# Fitting a nanobody to a Haem-NO-binding protein

How does a binder grip a surface where small nonpolar patches lie right beside charged groups? This site on the Haem-NO-binding protein from Haladaptatus combines a proline-rich loop with a helical stretch that mixes alanine, valine and methionine with acidic residues. Covering nonpolar surface is generally favorable, but taking water away from a carboxylate is costly unless a polar partner replaces it.

A script made one change per round to a nanobody, always starting from the incumbent, the best design so far. All structures here were computed, and every outcome reflects a prediction model's scoring of the interface rather than a measurement.

Target sequence: MAQMATAGAEVKGDSLSSLVEGVSRLSDAYRKRVIDVLDSHGIPEPQPGEWYSLEGAINALDELVDVIGPRTVKTIGKEIPETVEWPPAIDNVEAALTALDDVYQMHHRGDVGYYEFEKTGETSGRMVCETPYPASMDQGIVEGIVKKFNNSGAFVQVEEDEAAAERTFEVSW

Starting nanobody: QLQLVESGGGLVQAGGSMRLSCAASRNVDILSMGWHRQAPGKQRELVAKIYDDYPMLADSVKGRFTISRDNTKNTVYLQMNSLKVEDTAVYYCAAHSKETKKRYWGQGTQVTVSS

Folding the sequences together gives this model.
């Protein structure tokens, strides 16, 4: 029922455009592959302000994981935060990780899951990702947020907690 | 520690207007304040949020709802115009504290829009 719960859910074209733009930062070949796969799942050219089937988008992303592998999908996910429009007040890692769910919910509707950030130390926390998206993409997005907003520079540590009941990443910066 | 006190809500006819208010119990550093809603049998959804003076509104309410914040009172307002029956829900205030890094919820206020 959880997989069927996405059947009526939708994703805003702005998010799909950010995905396409993010992959374009890496490779024109990957950009063309993502566009073709989205098209084959009913999303031929995502437009800002328009709404598309979340089930179609997820099926496209699952196909991408099968074709180009989870490591590449993680790399694509890591570029997405660079193409997202963030509220100006969001200027550090903790604020951005906290706001991820807000941005997610503004670009989705229906039964779509959530992100939940919990601070565990001054520069560490846990990110629960209860979304229908591939785990490798969620990990990439979390890594990309840390990379984009970490003003102190060198250390980005994002590791999946495989013992957790829900998809969870330990984050430090 | 941070408590949110909602006010407003009630019964209104379709096409009418209503204003919700939410005040934080302490004058602390707040990253964002906003409103979620939950209709019967539906999941809670974000309606509007404001980061300092930067508003974000769900597409379903753009052009009809306005969110604003009074920084001197740590109070957020949701002005709801041109109300529709589908706006019927329990509206929850939420705030994210910069100090504690946690999100806090109000108890909710019922908004009922009759046709």
């Amino acid at each position: 029922m959880a997989q069927m719960a996405t059947a009526g859910a939708e994703v805003k074209g702005d998010s799909l455009s950010s995905l396409v733009e993010g992959v374009s930062r890496l490779s024109d070949a990957y950009r063309k592959r993502v566009i073709d796969v989205l098209d084959s799942h009913g999303i031929p050219e995502p437009q800002p302000g328009e709404w598309y089937s979340l089930e179609g988008a997820i099926n496209a992303l699952d196909e991408l994981v099968d074709v180009i592998g989870p490591r590449t999908v993680k790399t694509i996910g890591k570029e997405i935060p660079e193409t997202v429009e963030w509220p100006p007040a969001i200027d550090n890692v903790e604020a951005a990780l906290t706001a991820l769910d807000d941005v997610y919910q503004m670009h989705h509707r229906g039964d779509v899951g959530y992100y939940e950030f919990e601070k565990t130390g001054e520069t560490s926390g846990r990110m629960v990702c209860e979304t229908p998206y591939p785990a490798s993409m969620d990990q990439g997005i979390v890594e990309g947020i840390v990379k984009k907003f970490n003003n102190s520079g060198a250390f980005v540590q994002v590791e999946e907690d495989e013992a957790a009941a829900e998809r969870t990443f330990e984050v430090s910066w | 520690q941070l408590q949110l006190v909602e006010s407003g809500g009630g019964l209104v006819q379709a096409g009418g207007s209503m204003r919700l208010s939410c005040a934080a119990s302490r004058n602390v550093d707040i990253l964002s304040m906003g409103w979620h809603r939950q209709a019967p049998g539906k999941q809670r959804e974000l309606v509007a949020k404001i980061y300092d003076d930067y508003p974000m509104l769900a597409d379903s309410v753009k052009g009809r709802f306005t969110i604003s914040r009074d920084n001197t009172k740590n109070t957020v307002y949701l002005q709801m115009n041109s109300l529709k029956v589908e706006d019927t829900a329990v509206y929850y205030c939420a705030a994210h504290s910069k100090e504690t890094k946690k999100r806090y919820w109000g108890q909710g206020t019922q908004v009922t829009v009759s046709s």

Residues are numbered sequentially along each chain, without an antibody numbering scheme.

## CDR1 and CDR2 against the loop and helix

Round 1 made the CDR1 change Leu31→Val, and the variant ranked worse. The leucine had rested against the target's Ile90 and Ala95, bridging loop and helix. With valine, the model could not place the nanobody reliably, so there were no new contacts to inspect. The shorter side chain may have been unable to span that gap.

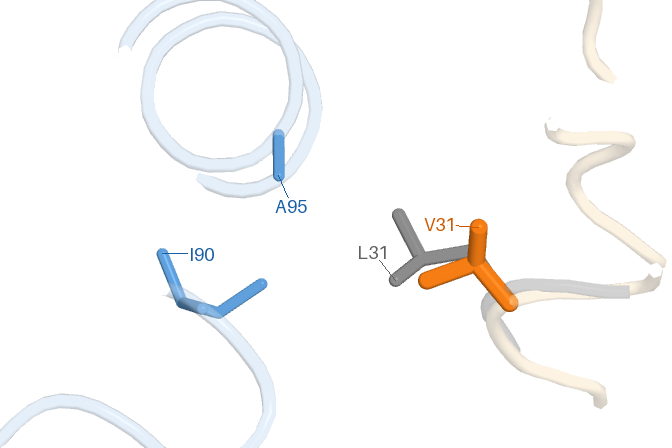
Leu31→Val overlaid on the earlier pose near target Ile90 and Ala95, with the old side chain gray, the new one orange and target residues blue. In every panel, a dashed line is a polar contact in that particular model; the discussion ignores those that don't recur across predictions.

In round 2, Tyr51→Val in CDR2 was predicted to bind worse. The tyrosine had done two jobs, lying against the target's Pro87, Ile90 and Ala99 while hydrogen bonding to its Asp102. Valine has neither a broad ring nor a hydroxyl, a plausible reason why no dependable binding arrangement emerged.

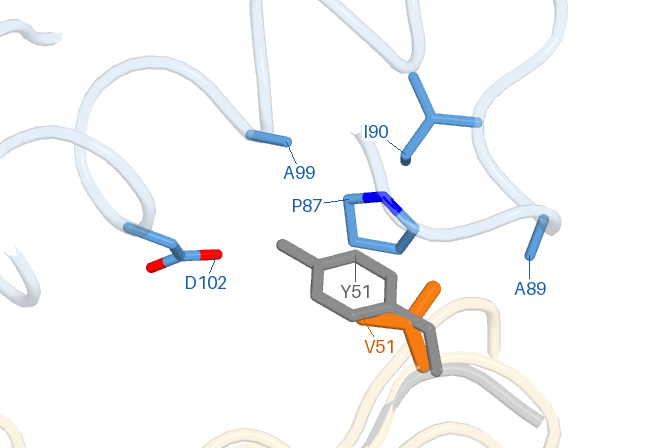
Tyr51→Val overlaid on the earlier pose, among target Pro87, Ala89, Ile90, Ala99 and Asp102.

With Met56→Ile in round 3, the modelled interaction got weaker. This CDR2 methionine had leaned on the target's Met106, and the variant's placement was uncertain. Isoleucine is also hydrophobic, but it branches near the backbone and may have lacked the reach and flexibility needed there.

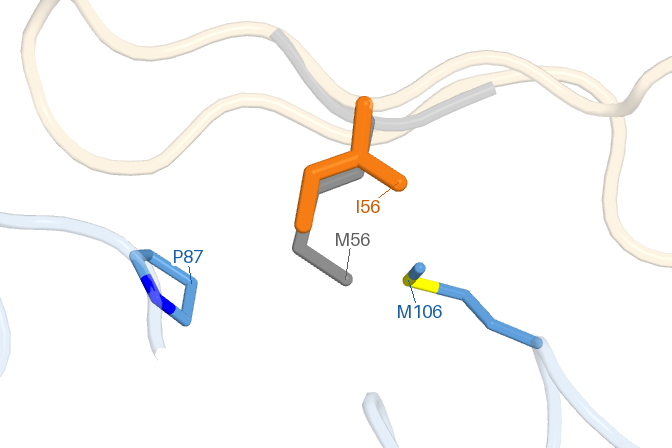
Met56→Ile, shown with target Pro87 and Met106.

Round 4 tried Leu57→Trp, one step along CDR2, and predicted affinity decreased. Leucine had only grazed the target's Met106, yet the tryptophan variant gave no trustworthy complex. With so little contact to lose, trouble accommodating the large indole ring is one possible explanation.

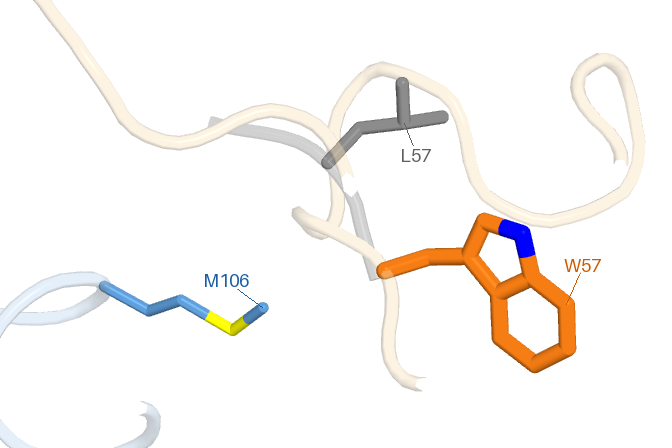
Leu57→Trp beside target Met106.

Tyr51→Gln, in round 5, was inferior by the score. Glutamine could in principle replace tyrosine's hydrogen bond to the target's Asp102, but it offers no aromatic face to Pro87, Ile90 and Ala99, and the model did not settle on a pose. Together with the valine result, this suggested that neither a small nonpolar group nor a polar one was enough.

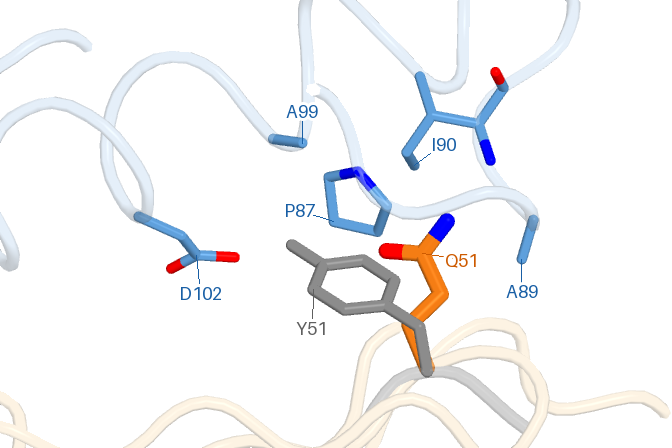
Tyr51→Gln overlaid on the earlier pose, with target Pro87, Ala89, Ile90, Ala99 and Asp102.

Round 6 brought Asp52→Gly in CDR2, which ranked worse. The aspartate had made only glancing contact with the target's Ala89, and without it the binding geometry was unresolved. Glycine might have loosened the loop, though the contacts themselves did not explain the result.

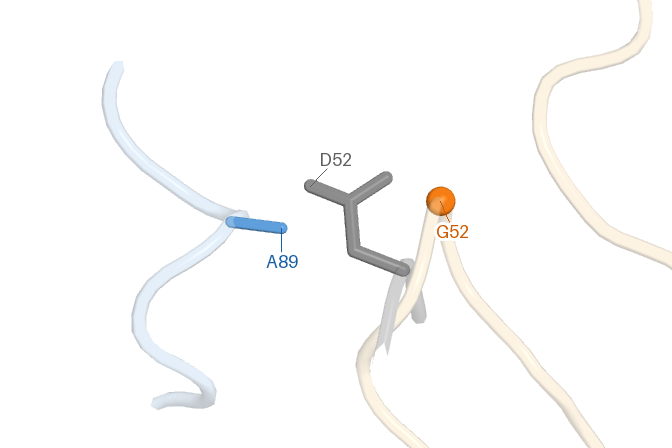
Asp52→Gly near target Ala89.

Asp52→Thr in round 7 was also predicted to bind worse. Again a faint contact with the target's Ala89 gave way to an unreliable complex. Glycine's flexibility could not account for both results, so the aspartate's charge or shape may have helped organize CDR2.

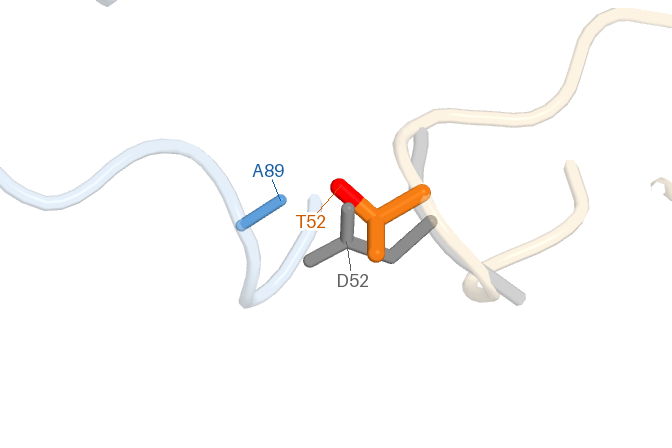
Asp52→Thr near target Ala89.

## CDR3 and the acidic side of the helix

In round 8, Arg103→Tyr in CDR3 weakened the modelled interaction. Arginine had formed a salt bridge with the target's Asp102, whereas the tyrosine variant could not be positioned with confidence. A neutral, rigid ring probably suited these acidic surroundings less well than a flexible cation. The starting nanobody was still the incumbent.

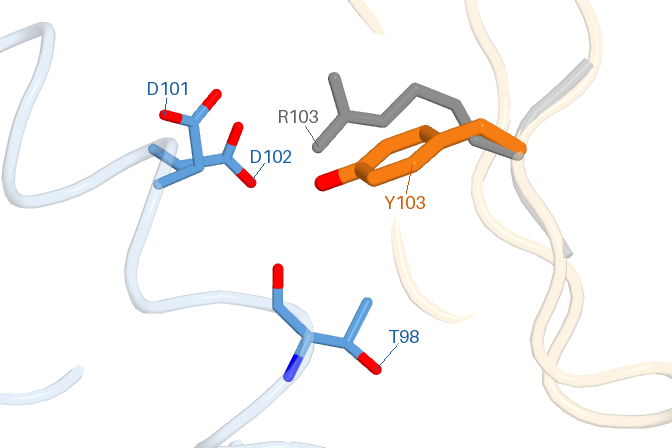
Arg103→Tyr overlaid on the earlier pose, facing target Thr98, Asp101 and Asp102.

Round 9 made the CDR3 change His96→Asp, which ranked far better and became the incumbent. Both side chains sat against the target's Thr98, and the aspartate also brought a negative charge close to the target's Asp102. That would ordinarily be unfavorable, so these contacts did not explain the gain. The smaller residue may simply have let CDR3 settle more comfortably.

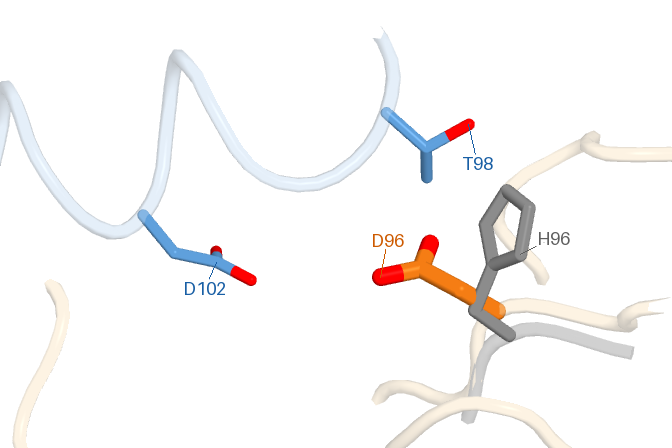
His96→Asp with target Thr98 and Asp102.

With Glu99→Tyr in round 10, predicted affinity decreased sharply. Before and after, this CDR3 residue only brushed the target's Lys119, leaving no visible cause for so large an effect. Glutamate might have contributed a longer-range attraction to the lysine or supported the loop's shape.

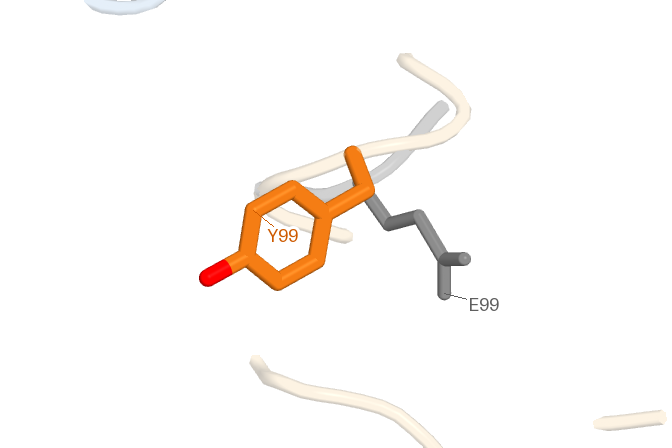
Glu99→Tyr, with no target residue close enough to be drawn.

Round 11 tested Asp96→Tyr, and it was inferior by the score. Tyrosine kept the contact with the target's Thr98 and added a hydrogen bond to its Glu94, but charge pairs shifted elsewhere. The nanobody's Asp59 swapped its salt bridge from target Lys12 to Arg109, and its Lys101 paired with target Glu94 while approaching the like-charged Lys119. Meanwhile, nanobody Leu31 lost touch with target Thr98, and nanobody Arg103 lost its bridge to target Asp102. The ring's bulk may have disturbed more than its hydrogen bond repaid, and Asp96 stayed.

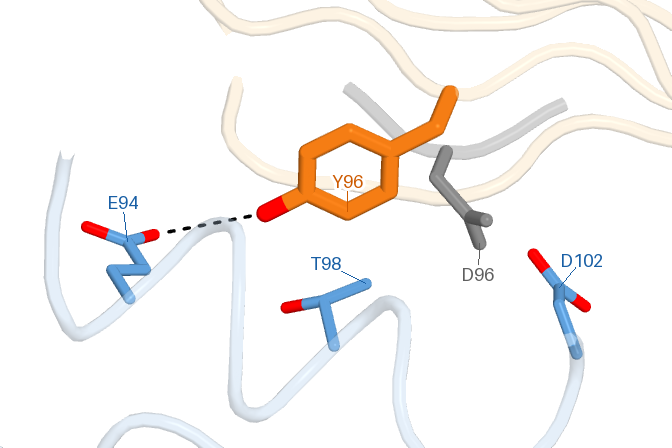
Asp96→Tyr among target Glu94, Thr98 and Asp102.

Arg103→Lys, in round 12, was predicted to bind better and was carried forward. In the incumbent, arginine had formed salt bridges with the target's Asp101 and Asp102. Lysine scarcely reached Asp102, and the nanobody's Leu31 also lost contact with target Ile90. Those losses offered no explanation for an improvement, although they suggested that arginine's bridges were dispensable with a positive charge still in place.

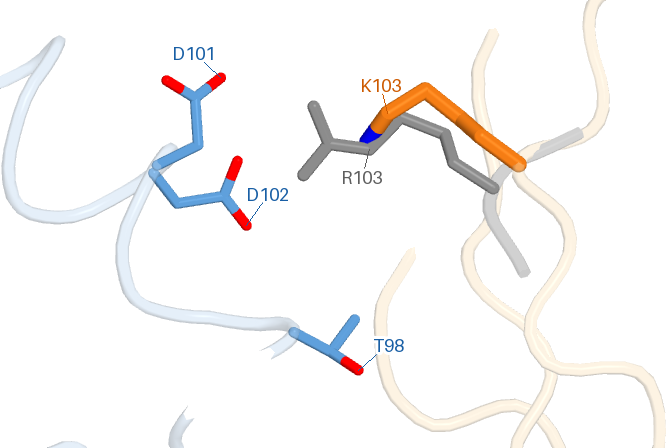
Arg103→Lys opposite target Thr98, Asp101 and Asp102.

## CDR2 beside the target's Met106

Round 13 introduced Met56→Trp, and the modelled interaction got much weaker. Methionine had nestled against the target's Val103 and Met106, while tryptophan left the model without a credible pose. As with isoleucine, being hydrophobic was not sufficient, which pointed to a preference for a slender, flexible chain.

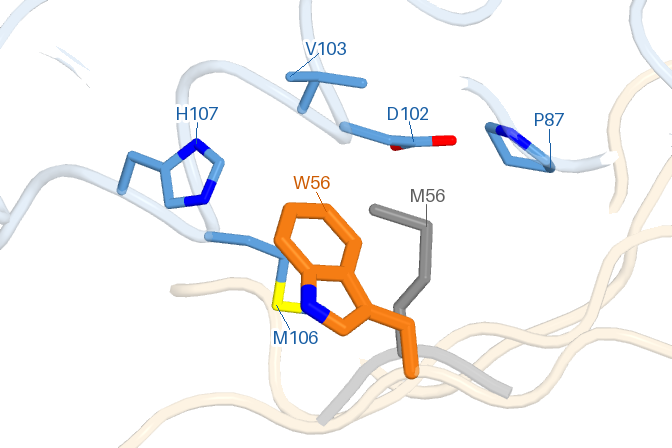
Met56→Trp overlaid on the earlier pose, with target Pro87, Asp102, Val103, Met106 and His107.

Leu57→Met in round 14 left predicted affinity about the same. Both side chains merely skimmed the target's Met106, consistent with a peripheral position that could accept a nonpolar residue of similar size. The incumbent kept its leucine.

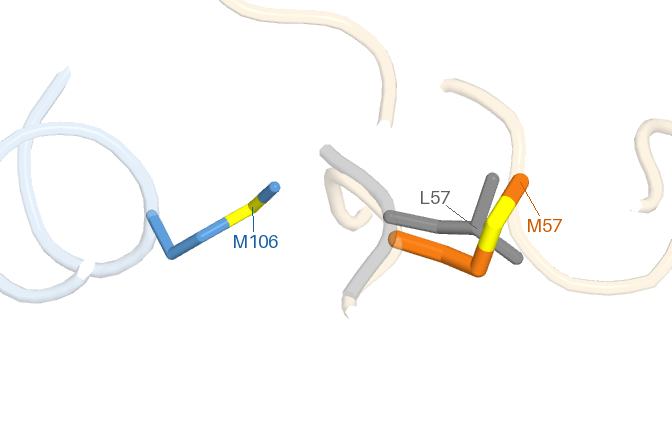
Leu57→Met beside target Met106.

## The two ends of the helical stretch

In round 15, the CDR3 change Lys101→Tyr was superior by the score and joined the incumbent. The lysine had lain against the target's Lys119, another positive side chain. Tyrosine instead contacted the target's Glu94 and Ala95 on the helix and Phe117 on a nearby strand. Its ring probably made better use of the nonpolar surface there, and removing a cation near Lys119 may also have helped.

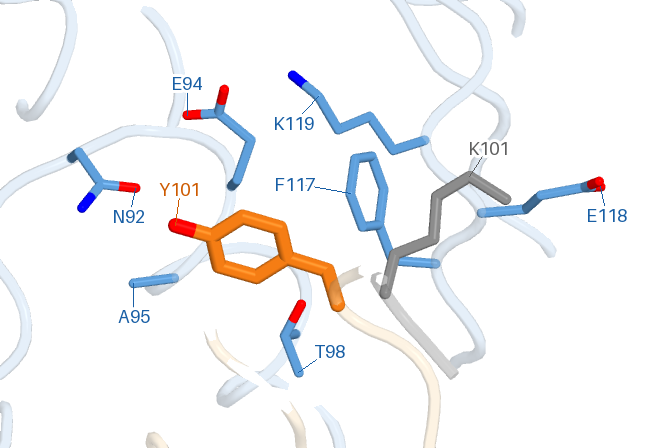
Lys101→Tyr amid target residues including Glu94, Ala95, Phe117 and Lys119.

Round 16 tried Leu57→Phe in CDR2, which ranked about level with the incumbent and was not kept. Like leucine, phenylalanine made only marginal contact with the target's Met106. The nanobody's Lys103 gained a salt bridge to target Asp102, showing that an added contact need not bring a better ranking.

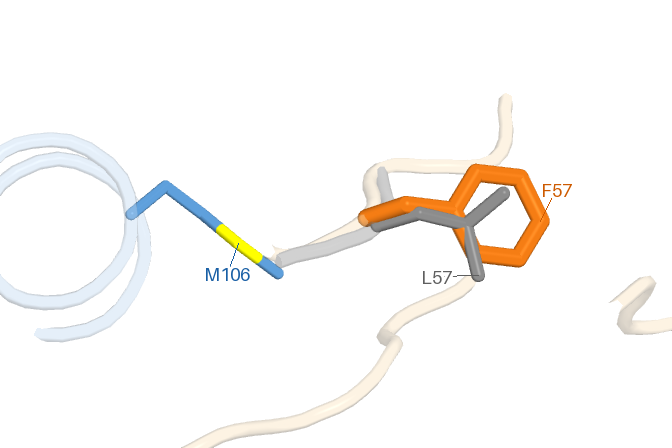
Leu57→Phe beside target Met106.

## The whole interface

The best design overall carried His96→Asp, Lys101→Tyr and Arg103→Lys. It ranked far better than the start, and its interface was predicted with confidence.

Final nanobody: QLQLVESGGGLVQAGGSMRLSCAASRNVDILSMGWHRQAPGKQRELVAKIYDDYPMLADSVKGRFTISRDNTKNTVYLQMNSLKVEDTAVYYCAADSKETYKKYWGQGTQVTVSS

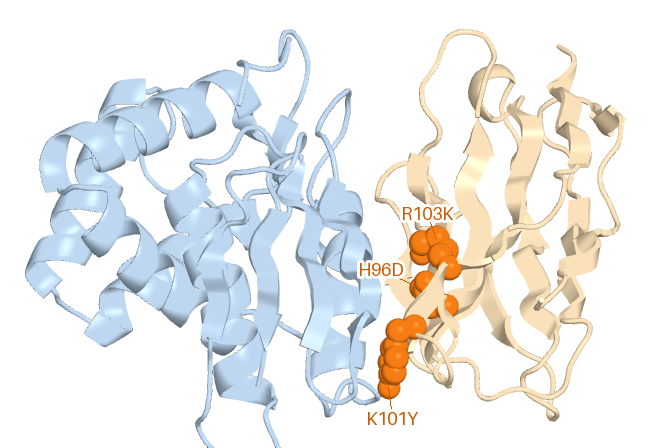
The final complex, with the target pale blue, the nanobody pale orange and the side chains that differ from the start as orange spheres.

The predictions favor a binder that covers this target's nonpolar patches with side chains of suitable shape. That means Tyr51 across the target's Pro87, Ile90 and Ala99, hydrogen bonding to Asp102, and a flexible Met56 against the target's Val103 and Met106. It also means Leu31 on the target's Ala95 and Thr98, and an aromatic Tyr101 between helix and strand. Elsewhere in CDR3, they favor a compact aspartate at 96 and lysine at 103, for reasons the contacts left unclear.

Other nanobody residues took part in the modelled interface but were never varied. Tyr54 met the target's proline-rich loop, Leu46 lay along the helix, and Gln43 touched target Asp111. Lys49 and Asp59 formed salt bridges with the target's Asp102 and Lys12, respectively.

On the nanobody, the predictions argue against valine at 31, losing the tyrosine at 51, branching or bulk at 56, and tyrosine at 96 or 103. Position 57 tolerated methionine and phenylalanine, though tryptophan ranked worse in the starting design. They also favor keeping the acidic Asp52 and Glu99, which hardly touched the target yet lost predicted affinity with every replacement tried.